Student: The binder covers a patch of helices, strands and loops on an N-acetyltransferase from Bacteroidota, where charged side chains lie among hydrophobic ones.

The target sequence is: MIELKPFTESDFETFKSWIHSEEELFQFAGPLIPYPVTNESLMKYIQMTDRKPMKVVLNSTNETIGHCELNFMNGQNRLSRILIGSEELRGKGIGEQIVRKMLDLLFSDSKVKAADLNVFSWNKAAIKCYEKVGFRIIHEHTDQMNVNGKDWTRLNMLLERHDYDKLEG

The starting antibody Fv is: VH: QVQLVESGGGLVKPGGSLRLSCVSSGFTFSKYIMSWVRQAPGGGLEWVANISYDGSYTYYVDSVKGRFTSSRDNTKNSLFLQLNSLRAEDTGIYYCTRLQGDEFNWGQGTLVTVSS VL: DVVLTQSPLSLPVILGQPASISCRSSQSLQFGDFPADLNWFQQRPGQSPRRLIYKVSNRDSGVPERFSGSGSGTDFTLEISRVEAEDVGIYYCMQIRFNYWTFGQGTKVEIK

The predicted pose of the binder on its target:
Amino acid sequence: MIELKPFTESDFETFKSWIHSEEELFQFAGPLIPYPVTNESLMKYIQMTDRKPMKVVLNSTNETIGHCELNFMNGQNRLSRILIGSEELRGKGIGEQIVRKMLDLLFSDSKVKAADLNVFSWNKAAIKCYEKVGFRIIHEHTDQMNVNGKDWTRLNMLLERHDYDKLEG
Amino acid sequence: QVQLVESGGGLVKPGGSLRLSCVSSGFTFSKYIMSWVRQAPGGGLEWVANISYDGSYTYYVDSVKGRFTSSRDNTKNSLFLQLNSLRAEDTGIYYCTRLQGDEFNWGQGTLVTVSS
Amino acid sequence: DVVLTQSPLSLPVILGQPASISCRSSQSLQFGDFPADLNWFQQRPGQSPRRLIYKVSNRDSGVPERFSGSGSGTDFTLEISRVEAEDVGIYYCMQIRFNYWTFGQGTKVEIK
Repeated sequence: MIELKPFTESDFETFKSWIHSEEELFQFAGPLIPYPVTNESLMKYIQMTDRKPMKVVLNSTNETIGHCELNFMNGQNRLSRILIGSEELRGKGIGEQIVRKMLDLLFSDSKVKAADLNVFSWNKAAIKCYEKVGFRIIHEHTDQMNVNGKDWTRLNMLLERHDYDKLEG
Repeated sequence: QVQLVESGGGLVKPGGSLRLSCVSSGFTFSKYIMSWVRQAPGGGLEWVANISYDGSYTYYVDSVKGRFTSSRDNTKNSLFLQLNSLRAEDTGIYYCTRLQGDEFNWGQGTLVTVSS
Repeated sequence: DVVLTQSPLSLPVILGQPASISCRSSQSLQFGDFPADLNWFQQRPGQSPRRLIYKVSNRDSGVPERFSGSGSGTDFTLEISRVEAEDVGIYYCMQIRFNYWTFGQGTKVEIK
């Protein structure tokens, strides 16, 4: 059980402690946040008006355990930058809870018709998680990214409101 | 110091066209969403358009969709608004704007008058 | 669609006295635990608008402490604790939904 709360300046040190390399940061942030992460770059990030950065709080301990972002740039309703900060918390269904809470927040606005996300094809666990939630791959939107000399396939996945409404069961 | 300077307004007949420009300085233009806001005679403000950092995406108020097109040239720190099929109700002062955290910057505006 | 309704539309004020402007939204501006993206602008005669308040209650850079904002949900207020001569002008509330903005119709403040 988790809550999503706004990501603020008080969260910067915890967030930085989760990022150990340029490759790790790029997987999370793409070109948005330069490596190494600084308070200045995070201040610019939280001041952007086209997205809602959030921290993930574990209800049992009130600890900040992750990050996520709703991104409205380009007219999209995109789930992005989902991170679970502790490796020991990964694989425990927390990722699915994060995604479901992000969708609940997003679809609370009746004008939102669909949500999407991007995921690298090698991340089979995340893809299975998103499919379980009801996302489907949009093969026409697949692209390639060069990350440190490697070509990674990036998949786009979509969830429409009518399919979200059916997931109540 | 942030500056936004609009130009290209003028008098035009209904159905005509104008191209507005906004030249910026004092910030890294390519890192910001830019917006157009207009002010009708009598004072009302109306958001007109937003344009993404690289110009790939634009958003418009419904009353101008299909008639107005915003663009940008990040190498010249310039924002543009192409006004086509102008109507009398498009008359007003057109402002270039930038939103940045604890600042919201406005230009001086350029007057567009649509009159037969 | 969000509609912002300001009250009053015309506000005669007395120098040194408090003044208050209301902005009502047709639907809640709350998005999770984020503050509503409700802003206040001032336009002095002959000038471009200037933002006073962002996200309900935060004063923009250089804005005097006599200006304050409050509210939540659908009801928001701008207060001027002691009106000064330079406060004459039109005041607008504005909300941001990431892809579009909506302004209130404006409140004209003038000295009696």

Tutor: Every structure and binding change here is a computational prediction, not an observation. Numbering runs sequentially along each chain. HC and LC mark the binder's heavy and light chains, and residues without a chain label belong to the target.

Student: The first variant is HC Y53P/Y59I with LC F34N/R97Y. At the start, HC Y53 hydrogen-bonds to D50 and touches M73, while HC Y59 bonds to the backbone of N74 and G75. LC F34 rests against P6, K52 and M54, and LC R97 forms a salt bridge with D109. What happens?

Tutor: The predicted effect is strongly negative, and no reliable pose emerges. Removing aromatic contacts and a salt bridge together probably costs too much, though no single substitution can be blamed.

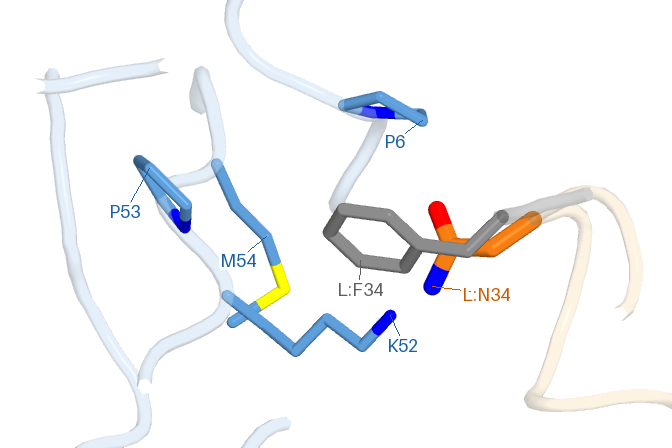
LC F34N is overlaid on the earlier pose near P6, K52 and M54, with the old side chain gray, the new one orange and target residues blue. The close-ups each come from a single predicted structure, whose polar contacts are dashed; the discussion ignores those that don't recur across predictions.

Student: What about HC K31D/S52N/L99Y? HC K31 has no steady partner, HC S52 grazes N74, and HC L99 lies against T49.

Tutor: The predicted effect is positive, making this the running best. HC D31, in CDR-H1, forms a salt bridge with K44, while HC N52 and HC Y99 keep their predecessors' contacts. Q47 gains packing from HC Q100 and a backbone hydrogen bond with HC G101. Placing an acid near a target lysine plausibly helps, but its contribution isn't isolated.

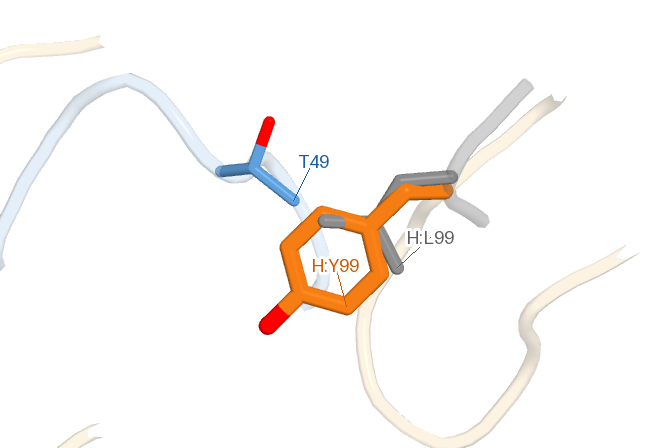
HC L99Y is shown beside T49.

Student: From there, how does HC Y53L/Y57L with LC R97L fare? HC Y53 now leans on M48, HC Y57 on N74, and LC R97 still pairs with D109.

Tutor: It has a large negative predicted effect. HC L53 contacts N74, HC L57 meets Q76, and LC L97 touches D109 without pairing charges. Despite some new contacts elsewhere, the K44 bridge disappears, as does packing against D50 and Q47. Leucines may seat CDR-H2 differently from the broader tyrosines.

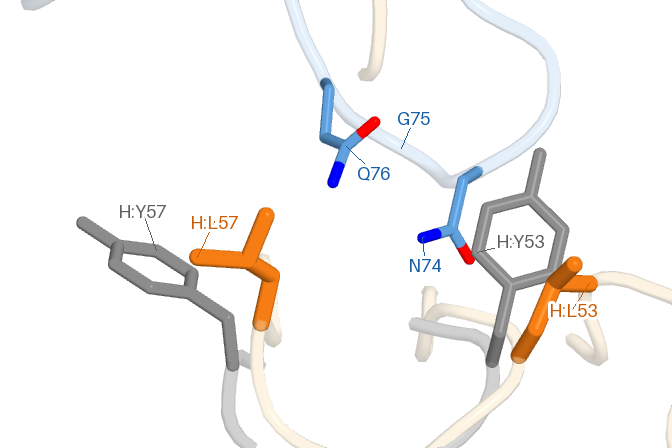
HC Y53L/Y57L appears near N74, G75 and Q76, with the old binder laid onto the new pose.

Student: Consider HC D31N/Y53K with LC R97P/N99S. The old residues bridge to K44, touch M48, bridge to D109 and hydrogen-bond to the F72 backbone, respectively.

Tutor: The prediction is sharply negative. The pose shifts, HC K53 only brushes M48 and D50, and the other new residues find no steady partner. Losing polar anchors on both chains is a likely cause.

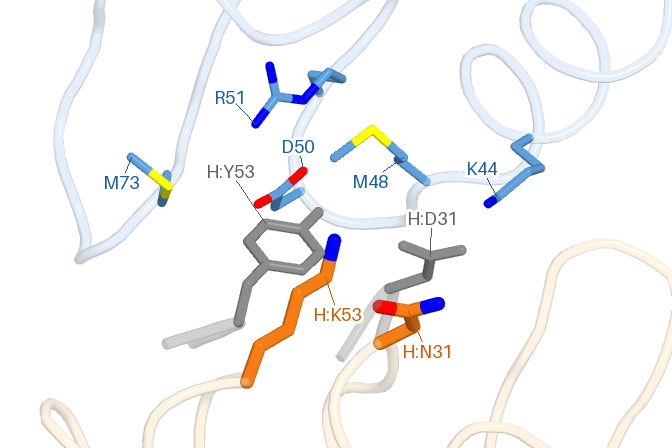
HC D31N/Y53K is shown with K44, M48 and D50.

Student: And HC Y99K with LC P35L/F98G/N99Q? HC Y99 sits against T49, LC P35 has no stable contact, LC F98 rests on F72, and LC N99 bonds to that residue's backbone.

Tutor: The predicted effect is very negative, with no dependable pose to inspect. Glycine removes the side chain that meets F72, and replacing proline might also reshape CDR-L1.

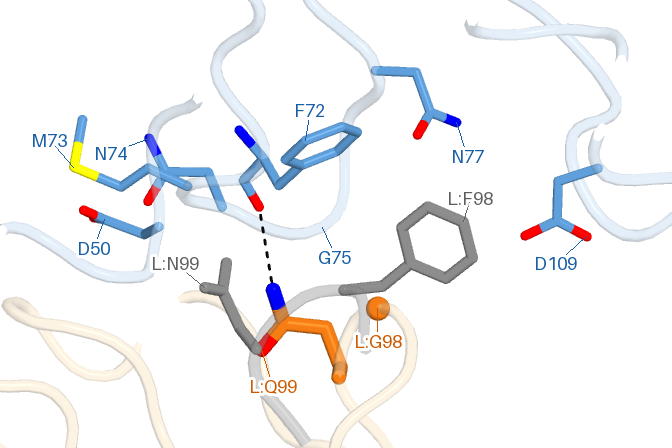
LC F98G/N99Q is shown near F72, N74 and D109.

Student: What of HC D102R with LC F31Y/D33A/F98I? HC D102 lacks a steady contact. LC F31 touches K52, L70 and L105, LC D33 bridges to K5 and touches P6, and LC F98 meets F72.

Tutor: Here the predicted effect is positive, so these substitutions join the running best. LC Y31 keeps K52 and L105 and adds a hydrogen bond to the L105 backbone. LC A33 rests on K5, LC I98 fits against K52 and F72, and HC R102 has no steady partner. HC Y53 regains its D50 hydrogen bond. The added bonds and altered packing may outweigh the lost salt bridges to K5 and, from LC R97, to D109.

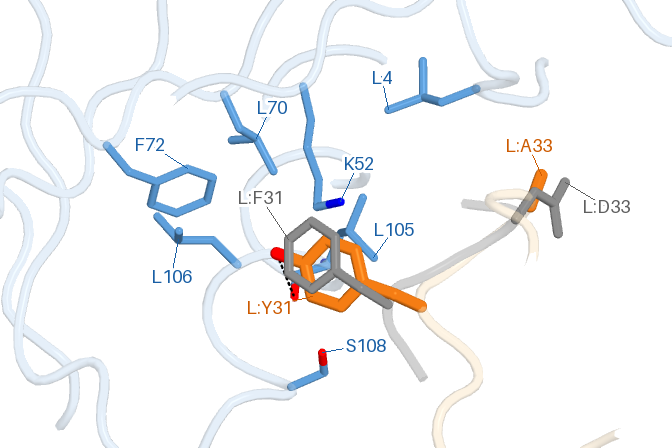
LC F31Y/D33A is shown with L4, K52, L70 and L105.

Student: Take HC D31K/Y57F/Q100E with LC I98M. HC D31 pairs with K44, HC Y57 covers N74 and G75, HC Q100 skims Q47 and T49, and LC I98 contacts K52 and F72.

Tutor: That comes out negative in the prediction. HC F57 and HC E100 keep similar contacts, and LC M98 trades K52 for D109. HC K31 puts a positive charge near K44, so repulsion replacing attraction is a plausible contributor.

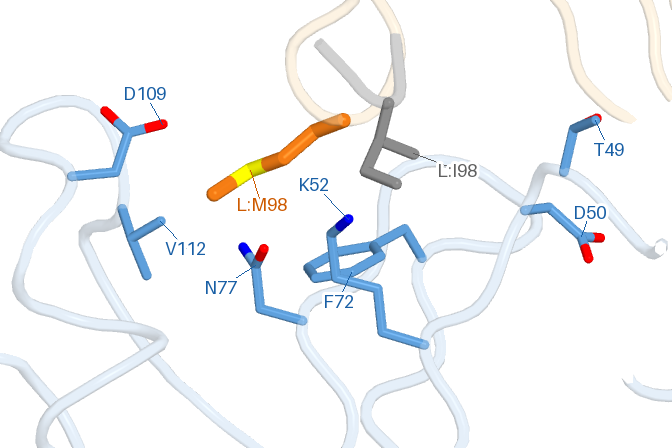
LC I98M is shown among K52, F72 and D109.

Student: How about HC N52L/Y53I/S56R, all in CDR-H2? HC N52 now hydrogen-bonds to N74, HC Y53 lies against M48 and bonds to D50, and HC S56 hardly reaches N74.

Tutor: A strongly negative effect is predicted. HC L52 and HC I53 touch N74 and D50, respectively, without hydrogen bonds, and HC R56 stays marginal. These polar target loops seem to need more than hydrophobic contact.

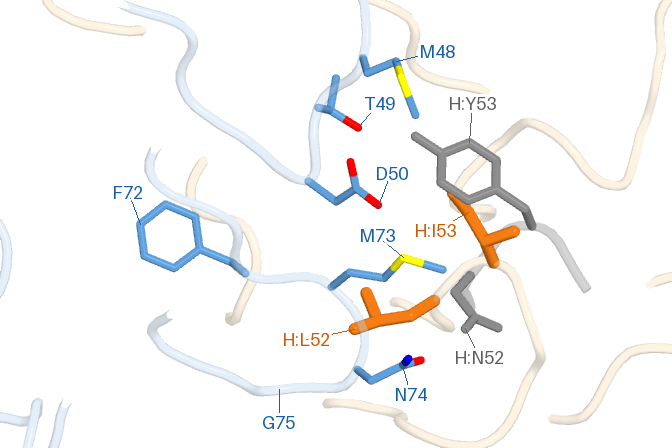
HC N52L/Y53I is shown near M48, D50 and N74.

Student: What does HC D31Y/Y57K with LC Y31D/G32N do? The old HC residues engage K44 and the N74 loop. LC Y31 contacts K52 and L105, and LC G32 grazes L105.

Tutor: Its predicted effect is heavily negative, and the binder cannot be placed with confidence. Giving up the K44 bridge and both contacting tyrosines may be responsible.

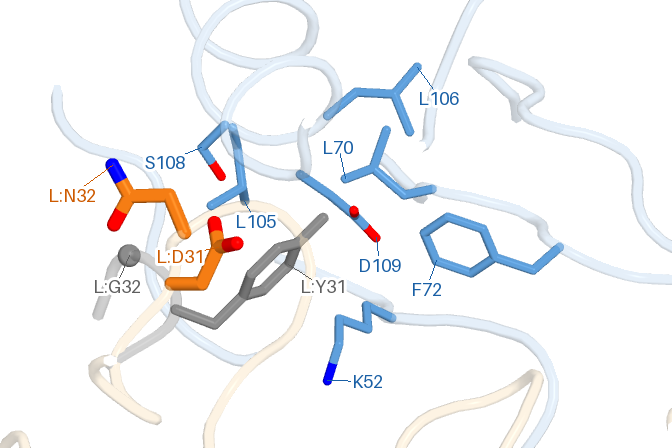
LC Y31D/G32N is overlaid on the earlier pose near K52, L70 and L105.

Student: Suppose the substitutions are HC Y57L with LC G32M/I98Y. HC Y57 covers N74 and G75, LC G32 just reaches L105, and LC I98 meets K52 and F72.

Tutor: The predicted effect is again large and negative, without a trustworthy pose. The bigger LC side chains might crowd the interface, but there are no contacts to confirm that.

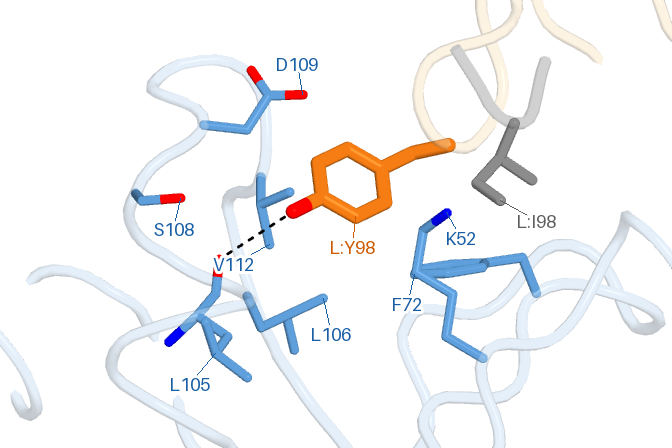
LC I98Y is shown near K52, F72 and L105.

Student: And HC D31L/Y57R/Y99R with LC G32R? In order, the old residues pair with K44, cover N74 and G75, rest on T49 and brush L105.

Tutor: This is strongly negative in the prediction, and its placement is uncertain. Adding arginines while removing an acid probably suits this lysine-bearing surface poorly.

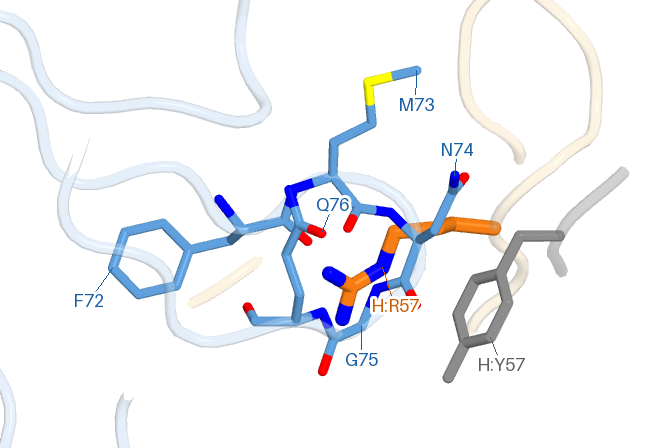
HC Y57R is overlaid on the earlier pose beside N74 and G75.

Student: What follows from HC Y57S with LC Y31L/F34V/I98R? HC Y57 lies along the N74 loop. The LC residues all touch K52, with LC Y31 also on L105, LC F34 on P6 and M54, and LC I98 on F72.

Tutor: A large negative effect is predicted, with no convincing pose. Smaller side chains likely strip away aromatic packing, and the arginine could repel K52.

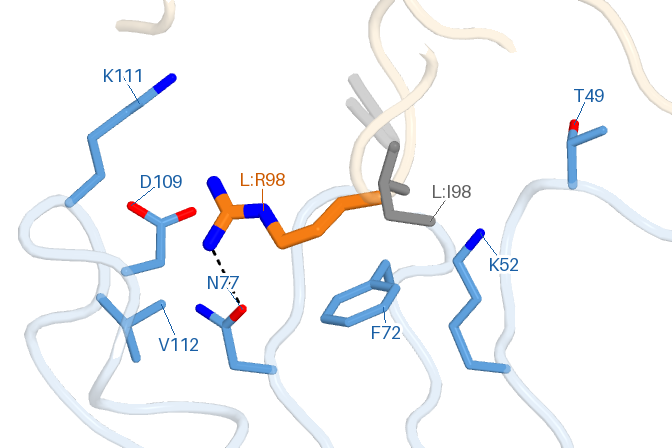
LC I98R is shown among K52, F72 and D109.

Student: How does HC Y53K with LC A33F/I98W/N99I compare? HC Y53 engages M48 and D50, LC A33 touches K5, LC I98 meets K52 and F72, and LC N99 now only skims F72 and G75.

Tutor: The predicted effect is sharply negative, even though LC contacts spread. LC F33 reaches E3 and K5, LC W98 spans K52, L70, F72, L105 and D109, and LC I99 rests on F72. However, HC K53 scarcely meets D50, the K44 bridge breaks, and LC Y31 leaves K52. The extra contact apparently cannot replace those anchors.

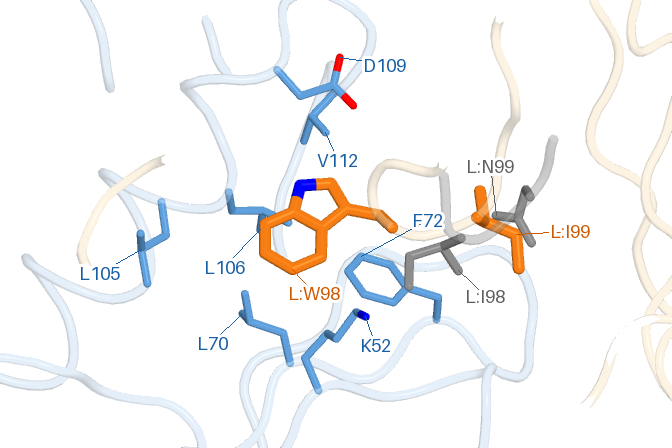
LC I98W/N99I is shown with K52, L70, F72 and L105.

Student: What about HC Y99R with LC Y31F/I98F? HC Y99 rests on T49, LC Y31 touches K52 and bonds to the L105 backbone, and LC I98 contacts K52 and F72.

Tutor: The predicted effect is negative. HC R99 still meets T49, LC F31 picks up L70 but lacks the hydroxyl for the backbone bond, and LC F98 touches F72 and D109. The bridge from LC R97 to D109 returns, while HC Y53 loses its D50 bond. This suggests those hydrogen bonds matter more than that bridge, although the new arginine could also contribute.

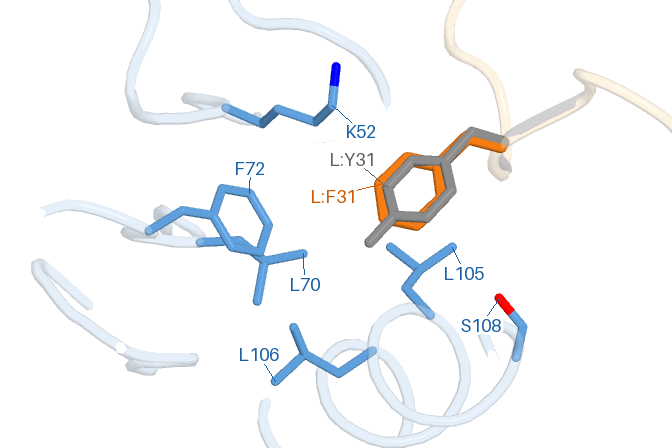
LC Y31F is shown near K52, L70 and L105.

Student: Which design is best overall?

Tutor: It carries HC K31D/S52N/L99Y/D102R and LC F31Y/D33A/F98I. The predicted effect relative to the start is strongly positive, with moderate confidence in the modelled interface.

Its sequence is: VH: QVQLVESGGGLVKPGGSLRLSCVSSGFTFSDYIMSWVRQAPGGGLEWVANINYDGSYTYYVDSVKGRFTSSRDNTKNSLFLQLNSLRAEDTGIYYCTRYQGREFNWGQGTLVTVSS VL: DVVLTQSPLSLPVILGQPASISCRSSQSLQYGAFPADLNWFQQRPGQSPRRLIYKVSNRDSGVPERFSGSGSGTDFTLEISRVEAEDVGIYYCMQIRINYWTFGQGTKVEIK

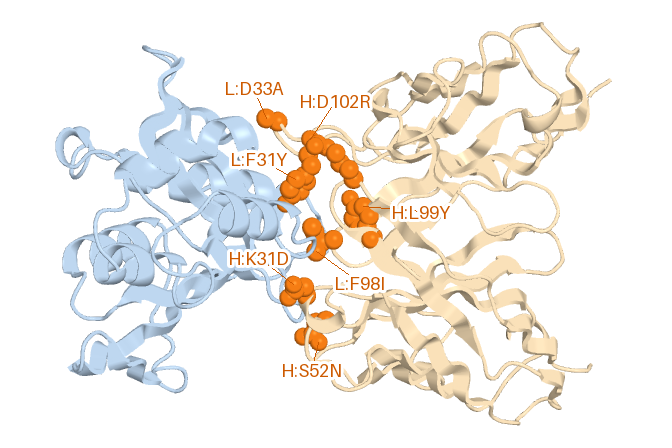
The whole final complex shows the target pale blue, the binder pale orange and the side chains that differ from the start as orange spheres.

Student: So what does this target want from a binder?

Tutor: Substitutions always come in groups here, so preferences at single positions are inferences. The predictions favor an acid at HC 31 facing K44, asparagine at HC 52 bonding to N74, and tyrosines at HC 53, HC 57 and HC 99 against D50, the N74 loop and T49. Around K52, they favor tyrosine at LC 31 reaching the L105 backbone, phenylalanine at LC 34 over P6 and M54, and a compact hydrophobic isoleucine at LC 98 beside F72.

They disfavor variants that put positive charge near K44 or K52, replace the contacting CDR-H2 tyrosines with nonaromatic residues, or add bulk at LC 98 while giving up polar anchors elsewhere.